Side-chain substitutions in a minibinder against a universal stress protein

A phenylalanine set among the charged residues of an N-terminal loop is the most distinctive residue of this site, which also takes in a β-strand and neighboring helices. The target is a universal stress protein from Gammaproteobacteria, and the binder has 71 residues. All structures and binding effects described here are computed, and none has been measured.

The target sequence is: MTDEIHDDFKEQYKHILVAVDQSDDAEAVGRKALGVAKRNRAKLTLLNILESISLNTSYELMPVIPQGTDDEVLAEAKKSMRELSFKLGIPDADTLVISALSTKEGILKAAKELDVDLLIIGSHTRQGLALLLGSTSGSIINDSPCDILTIKV

The starting design, which serves as the first lead, is: MEEYELSEREKEILRYIIEEYLGFDGKIENFIFLNNKKGRLIVELLDDDGDTYYIVFTPKSIELYEEELEQ

Once D47→N/V56→A is introduced, the predicted interaction persists essentially unaltered. On binder strand 3, alanine keeps the backbone hydrogen bond to target I148 and the contact with I141, but no longer packs against I148. The intact strand pairing may explain this tolerance. Binder position 47 makes no steady contact, and the starting design remains the current lead.

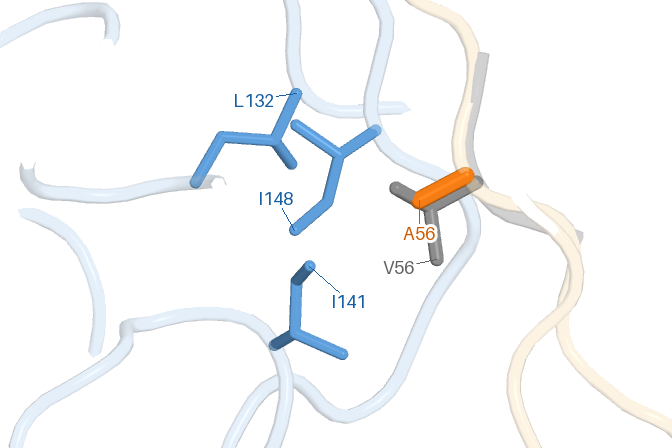
V56→A is shown with target L132, I141 and I148, with the old side chain gray, the new one orange and target residues blue. Throughout, dashed lines are the polar contacts of just the one model drawn; the discussion ignores those that don't recur across predictions.

The R40→Q/D51→P/L69→Q substitutions reduce predicted affinity. Binder loop residue R40 hydrogen-bonds to the backbone of target I141 and S144, whereas the shorter glutamine reaches only I141. That loss is a plausible cause, although proline, which rests against target K152, could also strain strand 3. Binder position 69 stays off the interface.

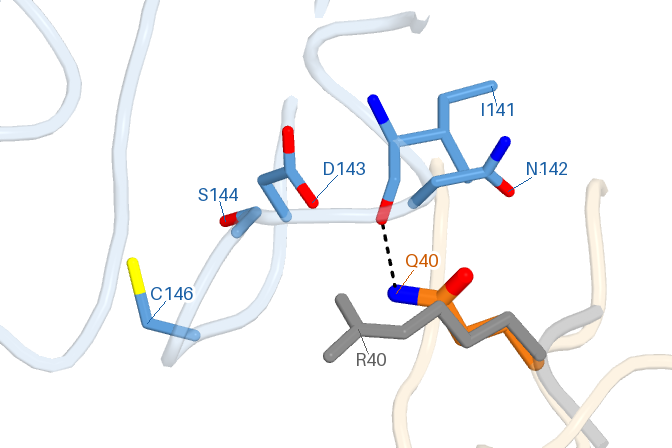
R40→Q is shown with target I141, N142 and S144.

Consider L34→N/S61→H, which tends to leave modelled binding alone. Histidine on binder helix 2 preserves serine's hydrogen bond to target D147, adds one to Q12, and lies against Q12 and Y13. The loop asparagine only grazes target I141 and N142. These added contacts bring no evident gain.

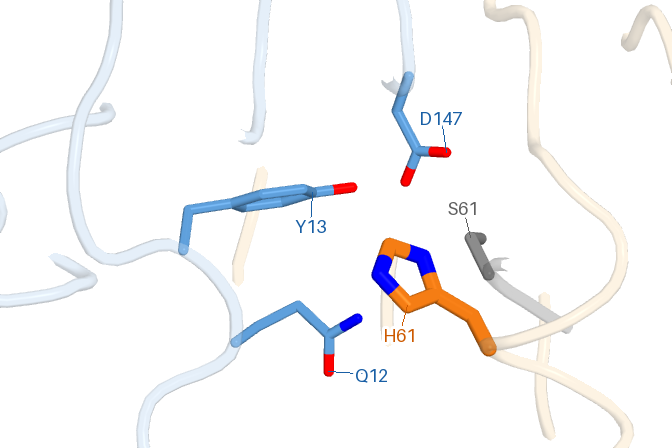
S61→H is shown with target Q12, Y13 and D147.

L34→Y/D51→E/I55→M renders the binder neither more nor less potent in the prediction. Tyrosine reaches target I141, and methionine on strand 3 meets target L118, D147 and L149, where isoleucine made only glancing contacts. However, binder F24 loses target L149, so one contact may simply replace another. Binder position 51 remains marginal.

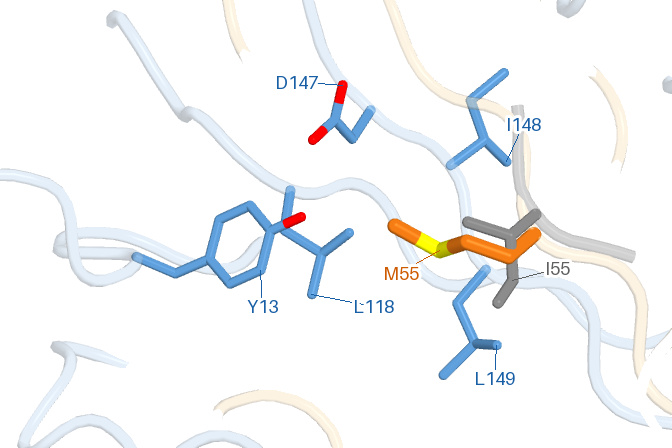
I55→M is shown with target L118, D147 and L149.

Taken as a set, L34→I/L69→I/Q71→L appears to disfavor predicted binding severely, and the mutant cannot be placed reliably on the target. None of the original residues, in a loop and near the binder's C-terminus, touches the target steadily, so the contacts do not explain this result.

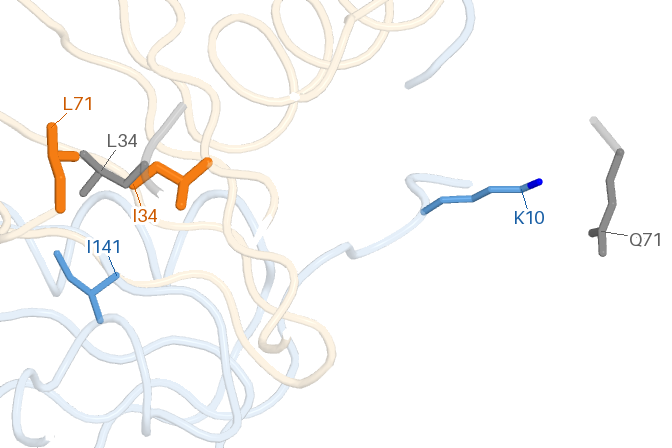
Q71→L and L34→I are overlaid on the earlier design's pose, with target K10 and I141.

Once D51→E/T52→E/L69→A is introduced, the computed interaction stays much the same. Both glutamates on strand 3 merely brush target K152, as their predecessors do, and the alanine on helix 2 skims target M1. Extra negative charge here finds no firm partner.

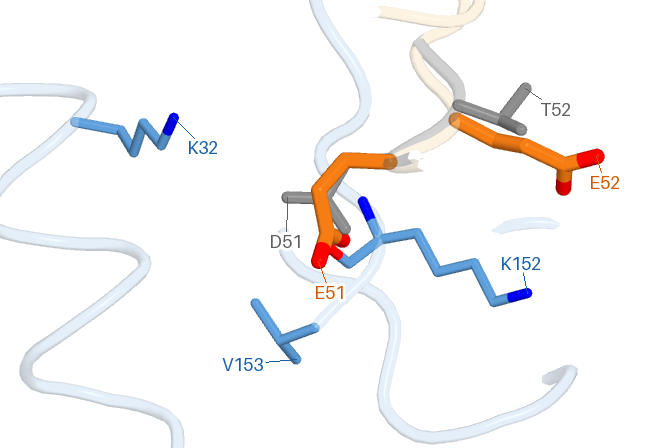
T52→E and D51→E are shown with target K32, K152 and V153.

The D51→E/T52→I substitutions are about neutral with respect to predicted affinity. Glutamate now forms a salt bridge with target K152, while isoleucine, like threonine, stays at the fringe of the interface. A peripheral salt bridge may do little more than repay the cost of shedding water.

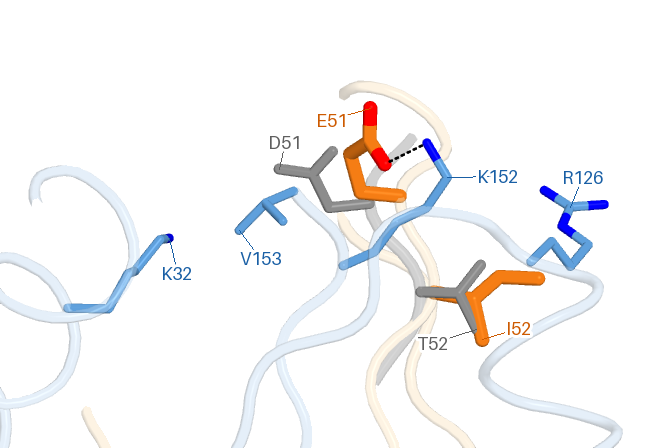
D51→E and T52→I are shown with target K32, R126 and K152.

Consider L22→Q/I55→V, which tends to worsen modelled binding sharply. In the current lead, L22 on helix 1 lies against target Y13, and binder I55 lightly touches target I148 and L149. The mutant has no dependable bound structure. A polar amide may suit this hydrophobic patch poorly, but the smaller valine could share responsibility.

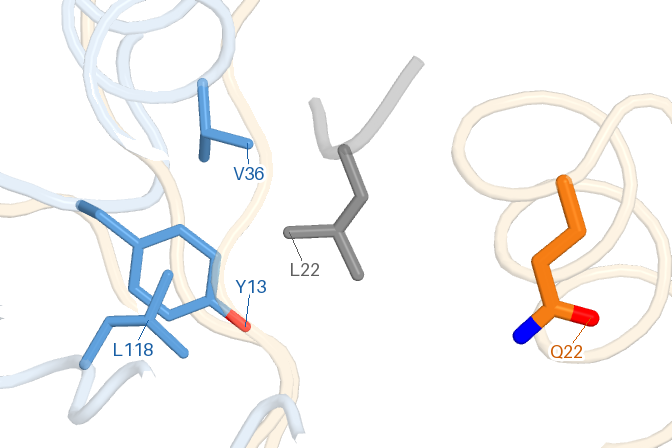
L22→Q is overlaid on the earlier design's pose, with target Y13, V36 and L118.

Y21→R/T52→I renders the binder more potent in the prediction. On helix 1, tyrosine rests against target F9, E11, Q12 and N40. Arginine instead hydrogen-bonds to the backbone of F9 and E11, keeps the Q12 and N40 contacts, and adds Y13. Its guanidinium group probably suits the exposed carbonyls of this loop. Binder Y65 also engages target E11. Isoleucine makes only faint contacts and appears in an earlier neutral mutant, which points toward arginine without isolating it. Both substitutions are carried forward in the current lead.

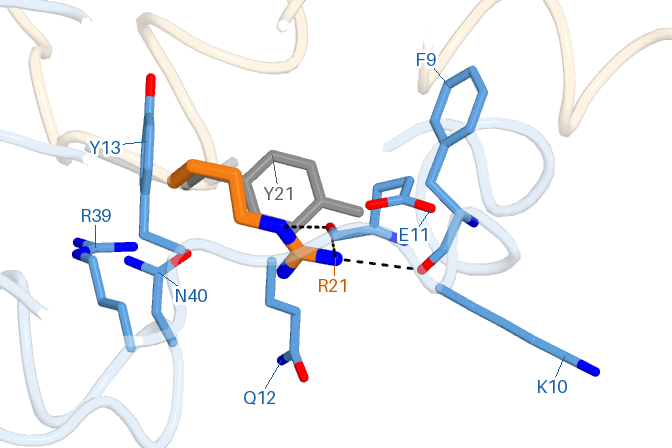
Y21→R is shown with target F9, E11, Q12, Y13 and N40.

Taken as a pair, Y16→R/E20→Q appears to disfavor predicted binding. On helix 1, position 16 trades target F9 for I5, while position 20 still only grazes target R39. Binder R21 also stops packing against target N40. The lost aromatic pairing with F9 may account for part of the decline.

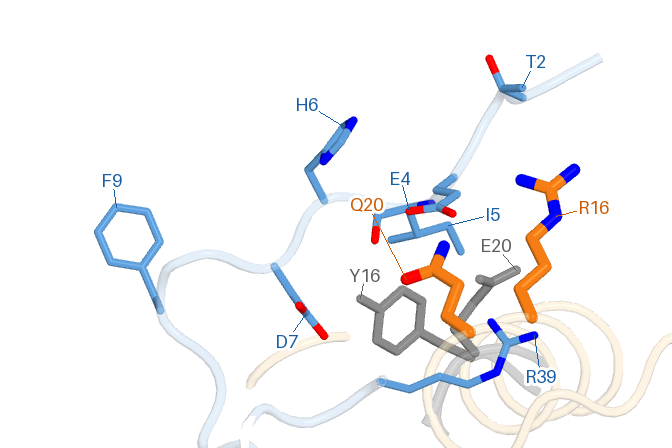
Y16→R and E20→Q are shown with target I5, F9 and R39.

Once N36→D/Y65→I is introduced, the modelled interaction weakens. Aspartate in the binder loop loses asparagine's hydrogen bond to target N142. Isoleucine on helix 2 retains target F9 but gives up tyrosine's packing and hydrogen bond with E11, and binder R21 loses its own bond to E11. Either site could be responsible.

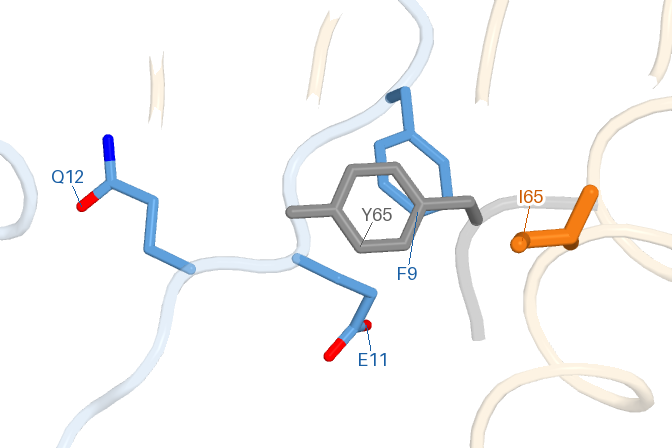
Y65→I is shown with target F9, E11 and Q12.

The N36→L/D49→P substitutions reduce expected affinity. Leucine has no polar group to maintain the hydrogen bond to target N142, which is a likely cost. Binder position 49 has no steady contact before or after, though proline might alter its loop.

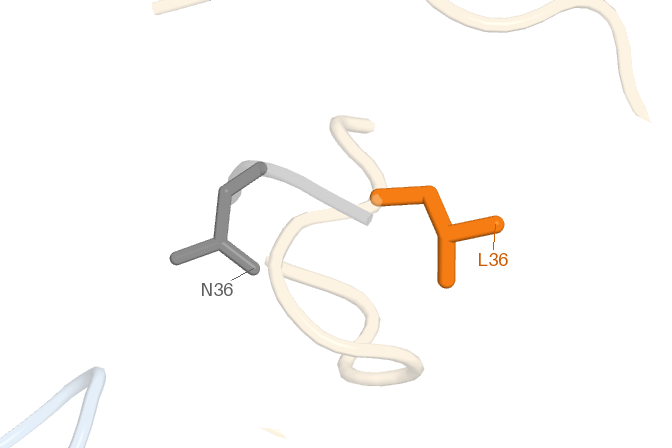
N36→L is shown with the old binder overlaid on the new pose and no target residue near enough to draw.

Consider N36→Q/D51→E/L64→Y, which tends to worsen predicted binding. Even glutamine, with the same amide as asparagine, misses target N142, suggesting that length matters. On helix 2, position 64 moves from target E11 to F9, and binder R21 and E68 each lose a hydrogen bond to that loop. Glutamate's salt bridge with target K152 evidently does not compensate.

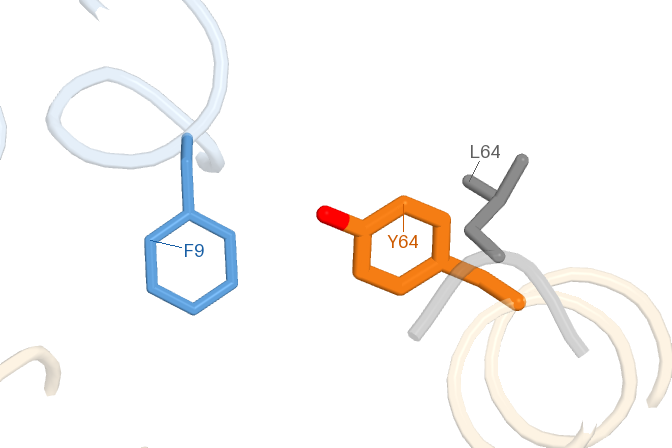
L64→Y is shown with target F9, the old binder overlaid on the new pose.

I17→E/R40→H renders the binder less potent in the prediction. Glutamate on helix 1 forfeits isoleucine's hydrophobic contact with target Y13, and binder R21 and Y65 lose contacts nearby. Histidine, like glutamine earlier, bonds to the backbone of target I141 but misses S144. Both losses may contribute.

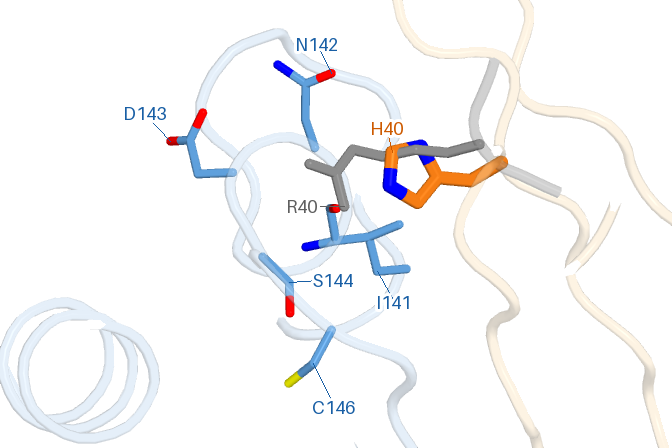
R40→H is shown with target I141, N142 and S144.

Taken together, E12→Q/I13→R/E20→Y appears to disfavor computed binding. Of these helix 1 residues, only tyrosine engages the target, bonding to R39 through its own backbone. Position 13 loses a faint contact with target F9, and binder L64 and Y65 disengage from target E11, so the cost may arise indirectly through helix 2.

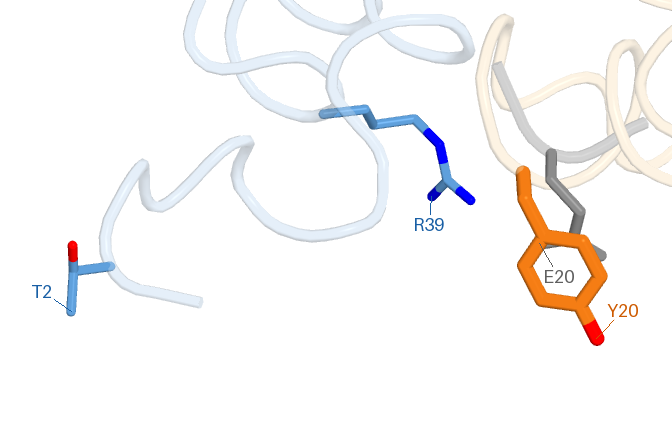
E20→Y is shown with target T2 and R39.

Once Y16→I/F24→W/Y54→M is introduced, the predicted interaction weakens. The three original aromatics, on helix 1, a loop and strand 3, meet target F9, L149 and L133 respectively, and all three contacts disappear. Methionine keeps the backbone pairing with target T150, so lost side-chain packing is the likelier explanation.

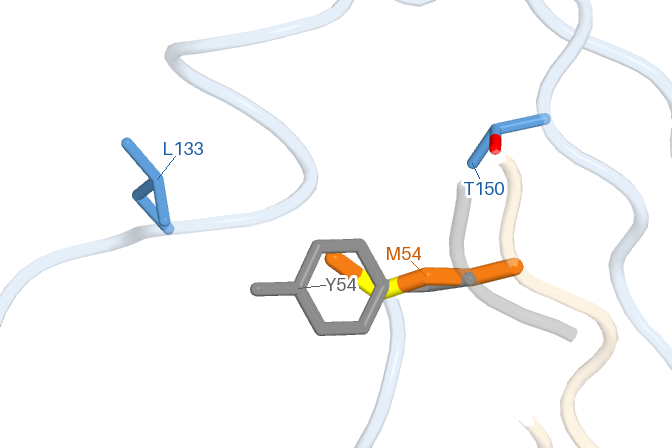
Y54→M is shown with target L133 and T150.

The F24→I/K37→G/S61→T substitutions enhance predicted affinity, and all three are carried forward. Threonine on helix 2 keeps serine's hydrogen bond to target D147 and also packs against it, presumably through its extra methyl group. Isoleucine touches target L149 more lightly than phenylalanine does. Glycine, like lysine, makes no steady contact, but may let its loop settle beside target N142 and D143. The individual contributions cannot be separated.

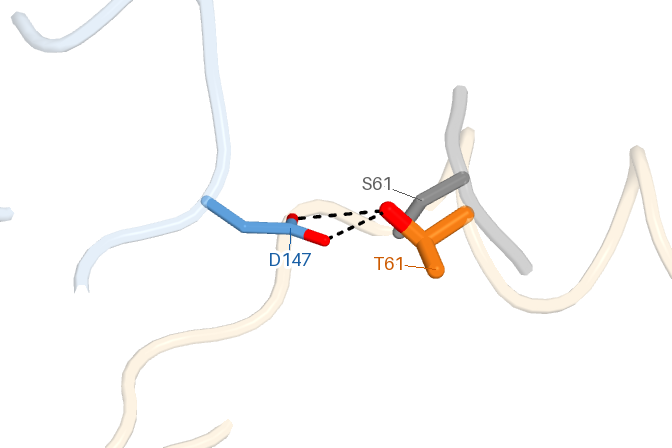
S61→T is shown with target D147.

The best design overall carries Y21→R/F24→I/K37→G/T52→I/S61→T and is predicted to bind far better than the start, with a confidently modelled interface. Its sequence is: MEEYELSEREKEILRYIIEERLGIDGKIENFIFLNNGKGRLIVELLDDDGDIYYIVFTPKTIELYEEELEQ

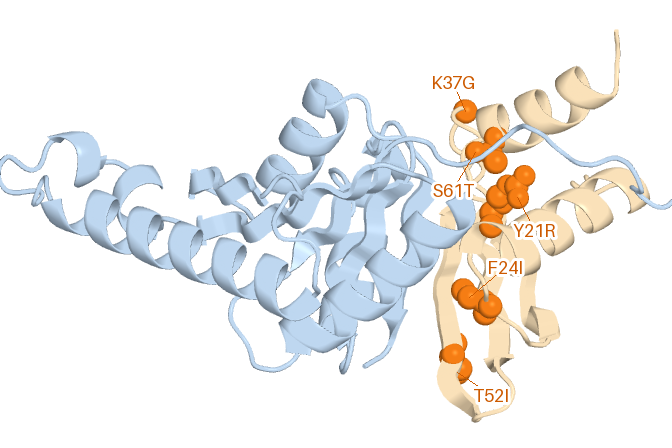
The final complex is shown with the target pale blue, the binder pale orange and the side chains that differ from the start as orange spheres.

The predictions favor a binder that pairs strand 3, through the backbone at positions 54 and 56, with target T150 and I148, and also holds the adjoining loops. At the target's F9 to Y13 loop, they favor arginine at binder position 21 for backbone hydrogen bonds, tyrosines at 16 and 65 against F9, and aliphatic residues at 17 and 22 against Y13. Along target I141 to D147, they favor asparagine at binder position 36, a long arginine at 40, and a hydrogen-bond donor such as threonine at 61.

Because every mutant combines substitutions, these preferences remain inferences. The predictions argue against polar residues at binder positions 17 and 22, shorter side chains at 40, replacing N36, and removing the aromatics around target F9. They show no clear reward for extra acidic contacts near target K152.